The target is a peptidylprolyl isomerase from leotiomyceta.

Target sequence: MSVEEQGWAKTTLKPGNGEDFPRVGDQVRIAYTGWLRDPSNSADYEKGREFDSSRKRGPLQTEIGVGRVIKGWDEGVRAMSLGEKSILTINSRYAYGERGFPNVIPPNSDLVFEVELLGINNKSV

Starting nanobody (VHH), numbered sequentially along the chain: QLQLVESGGGLVQAGGSMRLSCAASRNIYNYDAGWHRQAPGKQRELVAKIGIISISYADSVKGRFTISRDNTKNTVYLQMNSLKVEDTAVYYCAARAIDSTEEYWGQGTQVTVSS

Folding the sequences together gives this model.
């Protein structure tokens, strides 16, 4: 399904193990960088302005599928297997919608994330 | 240098509610921000954290406390409901820029929950 219909789309850069997928309520560890979507940058997965990254804080550890992260992550990360690195393209309805995130993400902004799933509960890459 | 000032603490009866505020001296829209607490004789513990894409809570406060922020006011909030005597502590606001390991801390605000 398209980003518009599903709310997000995933493009795999490096496959995971194809066996271990996060379930609702699992703890995940994720390295990521996020950009505003820029459709004119098709040569680089439509990455626009970077707004956030885990590279200096270390991987994000969070409970998945329970509303601790934006909806595009809650659904998109659960479609990734352990060790997978992917691009998640997320419609604004599955991110911050019409409100945006003042001073960081404008209203109605689609987002692009590069996401690497480093751990699920006690399993790590 | 970033300065953080907490307010809203005080005395409240068990079962009551209280909202803490943390005013930042400049915008912190690209910071992770949070609340920690320290009860007498105990180690400081994370209570709640809010980043750009995620929110987290200590297990002991889930369902009772809500962290939020207003970037237009450079302020982070902690709404505390269904307070228990065990929530009695000094509550500290903390913030860290997403591109740094340096943390900034407020001086704390006392919350006392009486039975």
């Amino acid at each position: 399904m398209s980003v518009e219909e599903q709310g997000w789309a995933k493009t795999t850069l490096k496959p995971g193990n194809g066996e271990d997928f996060p379930r609702v309520g699992d703890q995940v560890r994720i390295a990521y960088t996020g950009w505003l979507r820029d459709p004119s940058n098709s040569a680089d997965y439509e990455k626009g302005r970077e707004f956030d990254s885990s590279r200096k804080r270390g991987p994000l550890q969070t409970e998945i599928g329970v509303g601790r992260v934006i909806k595009g992550w809650d659904e998109g990360v659960r479609a990734m297997s352990l060790g997978e690195k992917s691009i998640l393209t997320i419609n604004s309805r599955y991110a911050y919608g019409e409100r945006g995130f003042p001073n960081v993400i404008p209203p109605n902004s689609d987002l692009v994330f590069e996401v690497e799933l480093l751990g699920i509960n006690n399993k790590s890459v | 240098q970033l300065q953080l000032v907490e307010s809203g603490g005080g005395l409240v009866q068990a079962g009551g509610s209280m909202r803490l505020s943390c005013a930042a001296s400049r915008n912190i829209y690209n910071y992770d921000a949070g609340w920690h607490r320290q009860a007498p004789g105990k180690q400081r513990e994370l209570v709640a954290k809010i980043g750009i894409i995620s929110i987290s809570y200590a297990d002991s406060v889930k369902g009772r406390f809500t962290i939020s922020r207003d970037n237009t006011k450079n302020t982070v909030y902690l709404q505390m409901n269904s307070l228990k005597v065990e929530d009695t502590a000094v509550y500290y606001c903390a913030a860290r820029a997403i591109d740094s390991t340096e943390e900034y801390w407020g001086q704390g605000t006392q919350v006392t929950v009486s039975s």

All structures and binding effects described here are computed, and none has been measured.

The first variant is I52L, in the binder's CDR2. The starting design has no reliable placement on the target, so what I52 touches is unknown. Predicted affinity is lower. The variant cannot be placed either, leaving no contacts to explain why moving the side chain's branch point matters. I52 stays.

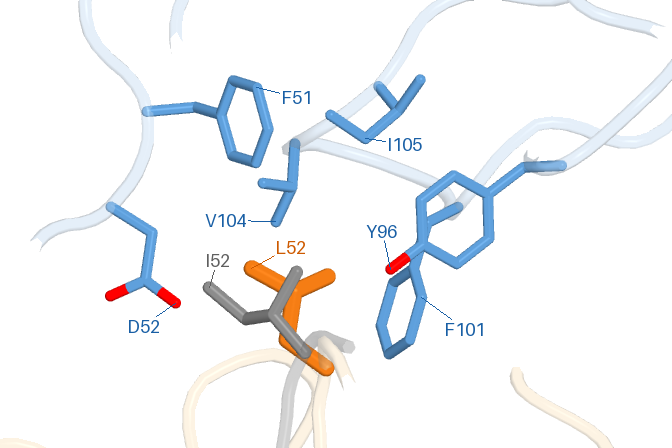
I52L near target F51, D52, Y96 and F101, with the old side chain gray, the new one orange and target residues blue. Dashes in these pictures mark polar contacts in a single prediction; the discussion ignores those that don't recur across predictions.

Next come Y29D in CDR1, I55V in CDR2 and T101S in CDR3, again with no dependable contacts for the old residues. Together they are predicted to stabilize the complex, and this becomes the best design so far. The binder now has a defined pose. Its D29 lies against target N103 and hydrogen bonds to it, while its V55 rests on target R68, with a hydrogen bond between their backbones. Binder S101 makes no lasting contact. The polar pairing at position 29 may help, but no single swap can take the credit.

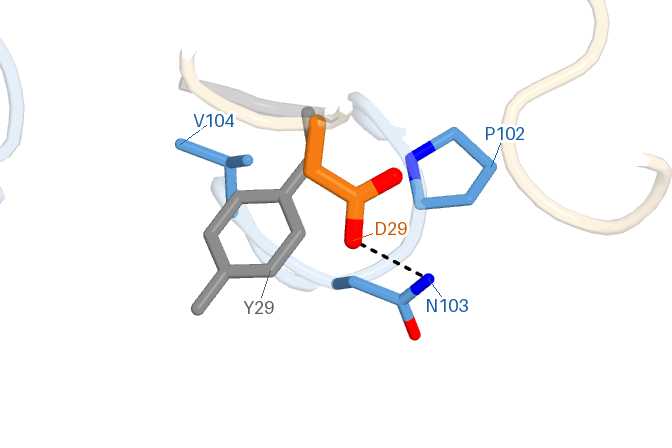
Y29D beside target P102, N103 and V104.

R96Q changes a CDR3 arginine that only grazes target K56 and R57. Predicted affinity is essentially unchanged, so R96 stays. The glutamine packs against target R57, and binder I98 gains a backbone hydrogen bond to that same residue. Removing a positive charge beside two basic residues looks attractive, but the new contacts bring no clear benefit.

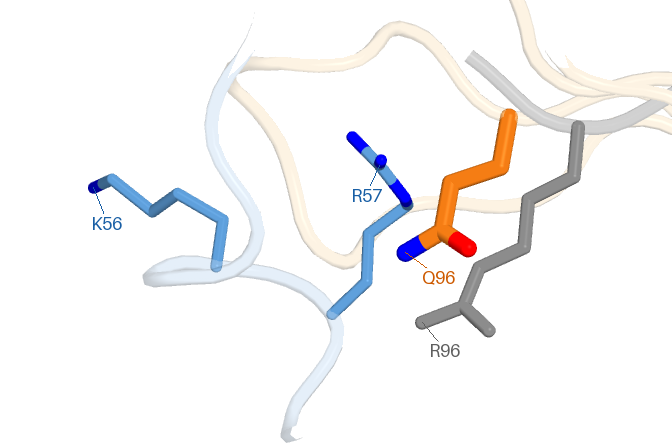
R96Q beside target K56 and R57.

I53V shortens a CDR2 residue that sits against target Y32, W73 and F113 and makes backbone hydrogen bonds with target I70 and Y96. The swap is predicted to destabilize the complex strongly and is dropped. No reliable pose remains. One reading is that, in this sequence background, the binder depends on isoleucine's extra carbon to fill the aromatic pocket.

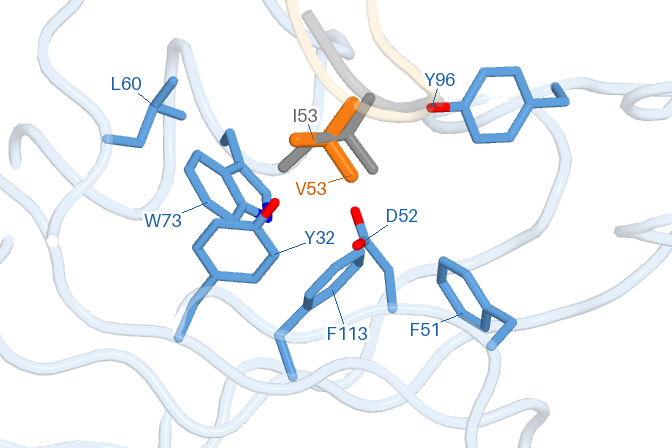
I53V among target Y32, W73, Y96 and F113.

Another variant combines N30S, D32R and V55K. In CDR1, N30 brushes target V104 and D32 forms a salt bridge with target R57, while V55 in CDR2 lies on target R68. Predicted affinity is much lower, and the binder's position becomes uncertain. Two of the swaps put positive charges where target arginines were the partners, so repulsion is a plausible cause, though neither is tested alone.

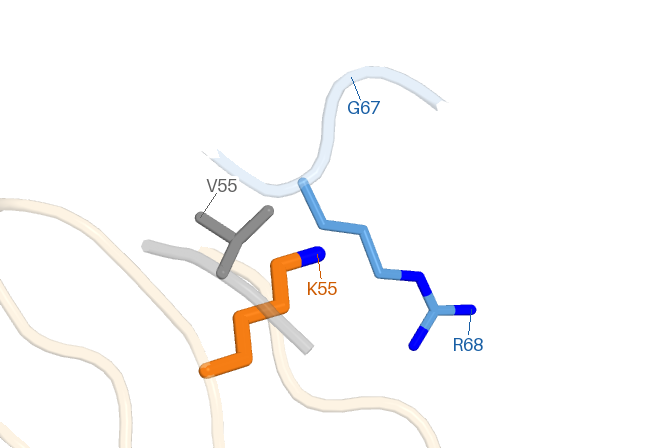
V55K beside target G67 and R68.

D29H and Y31H in CDR1 come with R96Q. Binder D29 hydrogen bonds to target N103, binder Y31 has no steady partner, and binder R96 lightly touches target K56 and R57. Predicted affinity stays about level, and the swaps are not kept. H29 packs against target N103 and V104 without the hydrogen bond, H31 still has no partner, and Q96 again meets target R57. Added packing may make up for the lost bond.

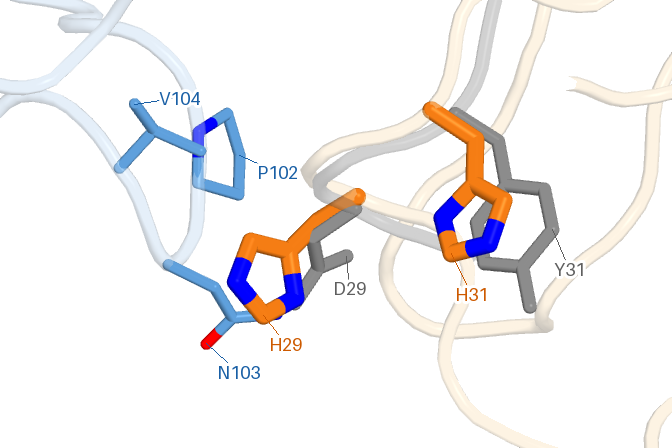
D29H and Y31H with target P102, N103 and V104.

G51F, I52L and D99W span CDR2 and CDR3. Binder G51 just reaches target F101, and binder D99 just reaches target K56. Binder I52 packs against target F51, D52 and F101, with a backbone hydrogen bond to target Y96. The combination is predicted to destabilize the complex greatly, and it yields no trustworthy pose. The two large rings may not fit, and I52L was already unfavorable alone in the starting design.

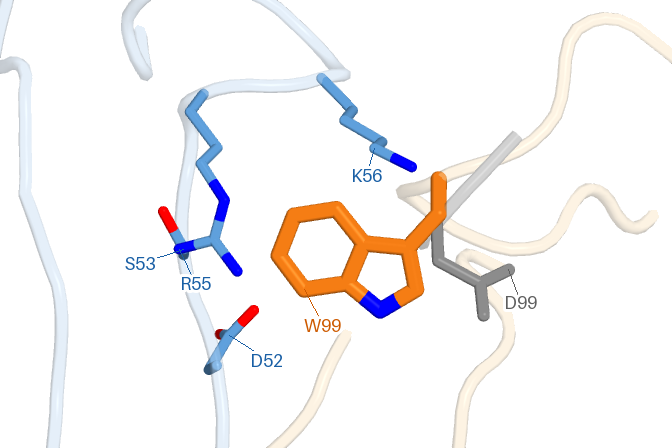
D99W near target D52, S53, R55 and K56, with the variant laid onto the earlier design's pose.

Y57Q replaces a CDR2 tyrosine that lies against target R68. Predicted affinity is lower. The glutamine keeps only a glancing contact with that arginine, and a new backbone hydrogen bond between binder D99 and target K56 does not compensate. An aromatic ring offers arginine a broad, flat surface, which glutamine probably cannot match.

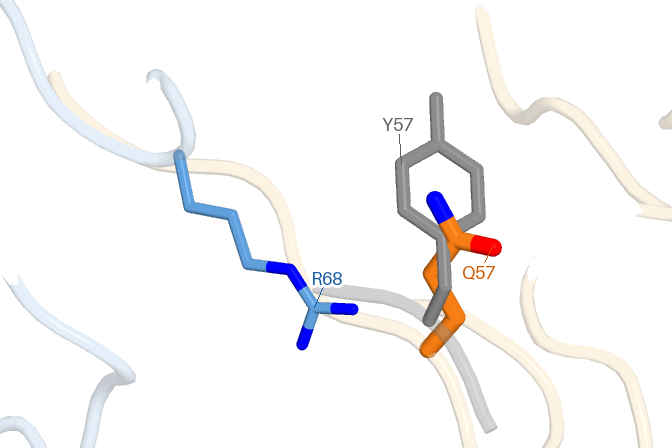
Y57Q beside target R68.

D29E, I52F and I53V alter the binder's partner for target N103, its contact with target F51, D52 and F101, and its residue in the aromatic pocket. The result is a much lower predicted affinity, with no dependable placement. I53V alone was costly in this same background, so the variant says little about the longer acid or the phenyl ring.

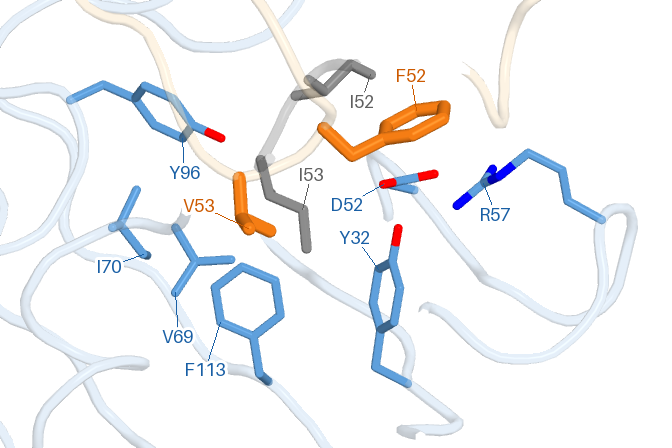
I53V and I52F with target Y32, D52, R57, I70, Y96 and F113.

The next variant carries D29Y, D32Y, V55D and R96D. The first three old residues contact target N103, R57 and R68 respectively, and binder R96 skims target K56 and R57. These swaps are predicted to destabilize the complex severely. The binder cannot be located with confidence, even though the new acids might seem to suit basic neighbors. Loss of the salt bridge to target R57 is one of several possible causes.

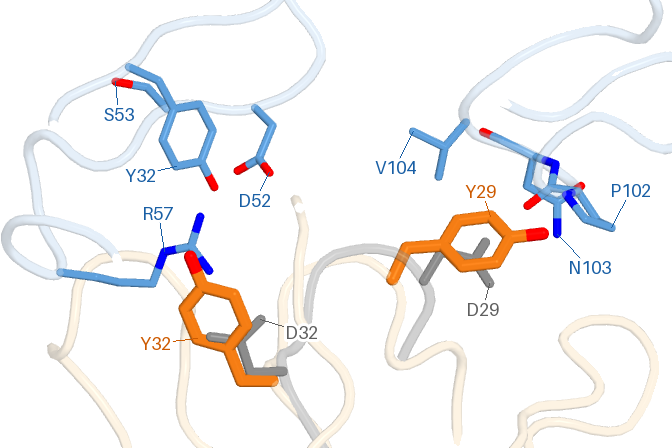
D29Y and D32Y near target R57, P102, N103 and V104, with the variant laid onto the earlier design's pose.

I52Y and Y57N in CDR2 are paired with R96Y and D99E in CDR3. Binder I52 sits against target F51, D52 and F101, and binder Y57 against target R68, while both CDR3 residues graze target K56. Predicted affinity comes out lower, and the pose is uncertain. Losing the ring at position 57 could contribute, as it seems to in Y57Q, and tyrosine may be too bulky at position 52.

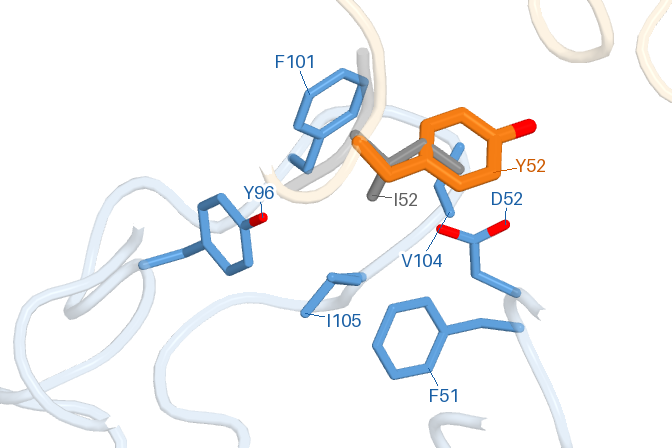
I52Y among target F51, D52, Y96 and F101.

D29P, I53L and S56T change the binder's hydrogen bond partner for target N103, its pocket residue, and a CDR2 serine with no steady contact. Predicted affinity is far lower, and no convincing pose emerges. Proline cannot make aspartate's side-chain hydrogen bond and restricts the loop, while leucine's different branching may fit the pocket poorly. Either could be responsible.

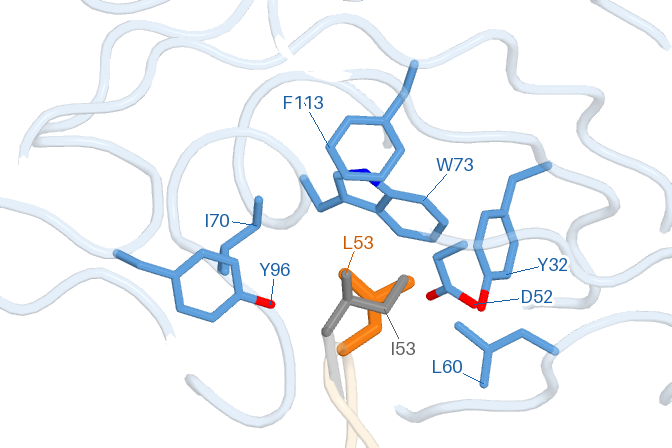
I53L among target Y32, L60, W73 and F113.

I53L also appears with D32L, I98E and D99S. Beforehand, binder I53 fills the pocket, binder D32 pairs with target R57, binder I98 packs against target D52 and R57, and binder D99 brushes target K56. This set is predicted to destabilize the complex greatly, leaving no reliable contacts to inspect. Besides the pocket change, likely costs are the lost salt bridge and a new acid next to target D52.

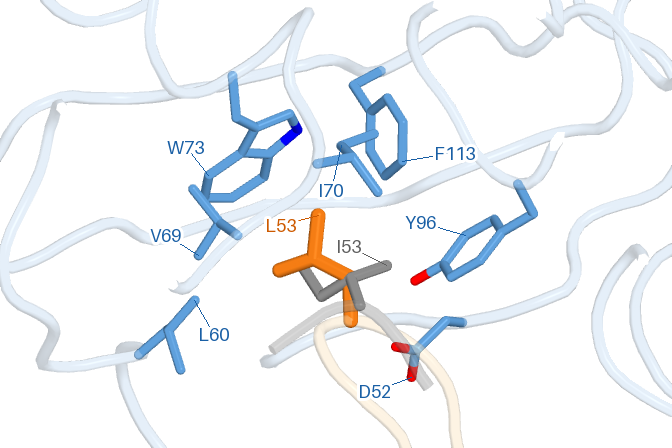
I53L with target L60, V69, I70, W73 and F113.

N30Y enlarges a CDR1 residue that only brushes target V104. Predicted affinity is much higher, and Y30 joins D29, V55 and S101 in the best design so far. The tyrosine packs against target F51 and V104 and hydrogen bonds to target R49. Binder I52 also gains contact with target V104, and binder R96 hydrogen bonds to the backbone of target K56. Tyrosine probably suits this spot because its ring covers hydrophobic surface that asparagine hardly reaches, while its hydroxyl can serve a polar partner.

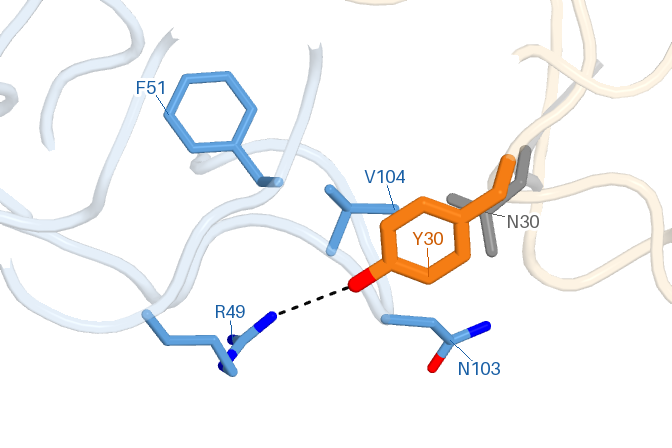
N30Y with target R49, F51, N103 and V104.

On that new background come D32G, G51R and I53H. Binder D32 holds the salt bridge to target R57, binder G51 grazes target F101, and binder I53 packs against target Y32, W73 and F113. The variant is predicted to destabilize the complex strongly and has no well-defined pose. It removes a charge pair, adds bulk in place of glycine and offers a polar ring to a hydrophobic pocket, any of which might explain the loss.

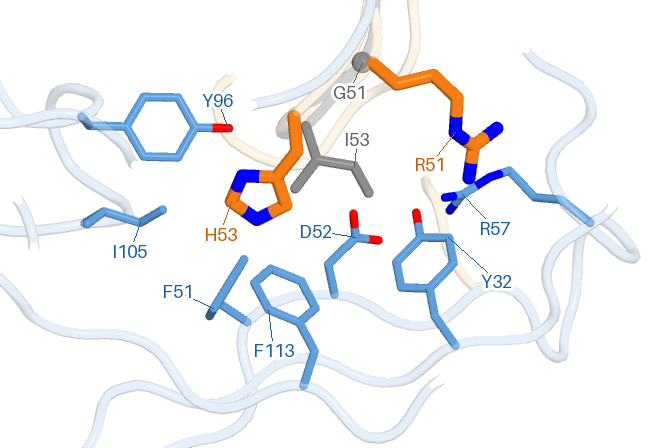
I53H and G51R near target Y32, F51, R57, Y96 and F113, with the variant laid onto the earlier design's pose.

D32Q, V55Q and D99M replace the binder's salt bridge partner for target R57, its valine on target R68, and an aspartate that skims target K56. Predicted affinity is much lower. The binder adopts a different pose, with its M99 in the pocket of target Y32, W73 and F113. Its Q32 packs against target F101 and hydrogen bonds to the backbone of target P102, and its Q55 just reaches target N103. Filling the pocket from CDR3 apparently does not replace the earlier arrangement.

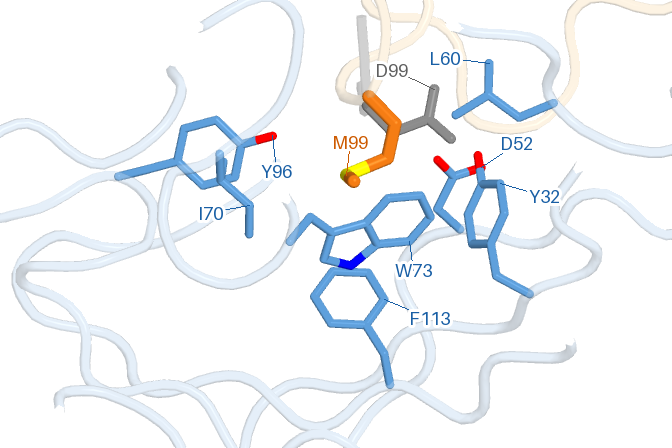
D99M among target Y32, W73 and F113, with the old binder laid onto the new pose.

A33L in CDR1 and I53V in CDR2 come with S100T and E102R in CDR3. Of the old residues, only I53 has steady contacts, with target Y32, W73 and F113. The combination is predicted to stabilize the complex, and all four swaps are kept. V53 still meets target Y32 and F113 but loses W73, T100 grazes target K56, and L33 and R102 have no lasting partners. The contact of binder I52 with target V104 and the hydrogen bond from binder R96 to target K56 disappear. These contacts do not explain the gain. Since I53V alone was very unfavorable earlier, binder Y30 or the accompanying swaps may make valine tolerable.

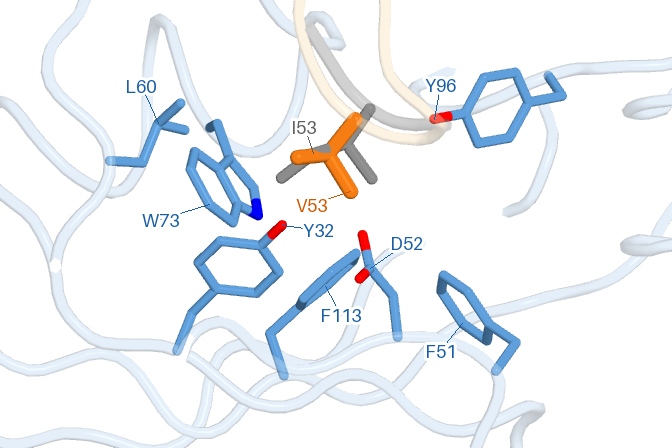
I53V with target Y32, L60, W73 and F113.

That variant is the best overall, with much higher predicted affinity than the start and a confidently modelled interface. It carries Y29D, N30Y, A33L, I53V, I55V, S100T, T101S and E102R.

Final sequence: QLQLVESGGGLVQAGGSMRLSCAASRNIDYYDLGWHRQAPGKQRELVAKIGIVSVSYADSVKGRFTISRDNTKNTVYLQMNSLKVEDTAVYYCAARAIDTSREYWGQGTQVTVSS

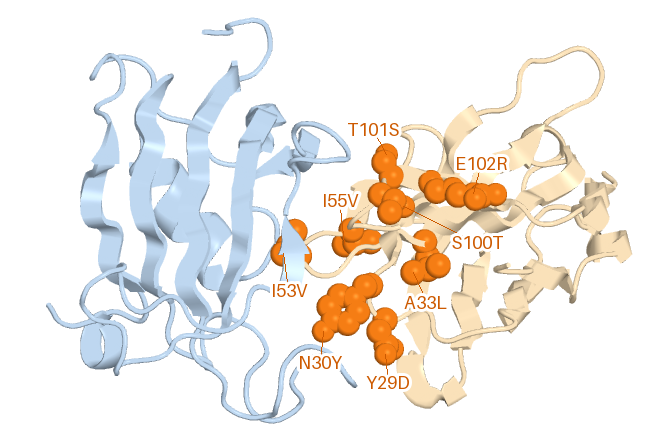
The whole final complex, with the target pale blue, the binder pale orange and side chains that differ from the start as orange spheres.

The predictions favor a binder that presents compact, branched hydrophobic residues from CDR2. Binder I52 lies against target F51 and F101, and binder position 53 enters the pocket at target Y32 and F113. Isoleucine fits there, while valine succeeds only in the final combination. Binder V55 and an aromatic Y57 hold target R68.

In CDR1, the clearest single predicted gain is tyrosine at position 30, reaching target R49, F51 and V104. Aspartate at binder position 32 pairs with target R57, and every variant replacing it fares much worse, though always alongside other swaps. Binder position 29 appears to suit a polar residue facing target N103, either aspartate or histidine. In CDR3, R96, I98 and S101 cover target D52, K56 and R57, with glutamine tolerated at position 96. The framework adds contacts that no swap tests: binder K62 with target E63, binder R69 with target F101, and binder N71 with target P102.

The predictions argue against leucine at binder position 52 and against losing the ring at 57. With less certainty, because the swaps come in groups, they also disfavor large residues at 51 and 52, leucine or histidine at 53, and positive charges at 32 and 55, where the binder faces the target's arginines.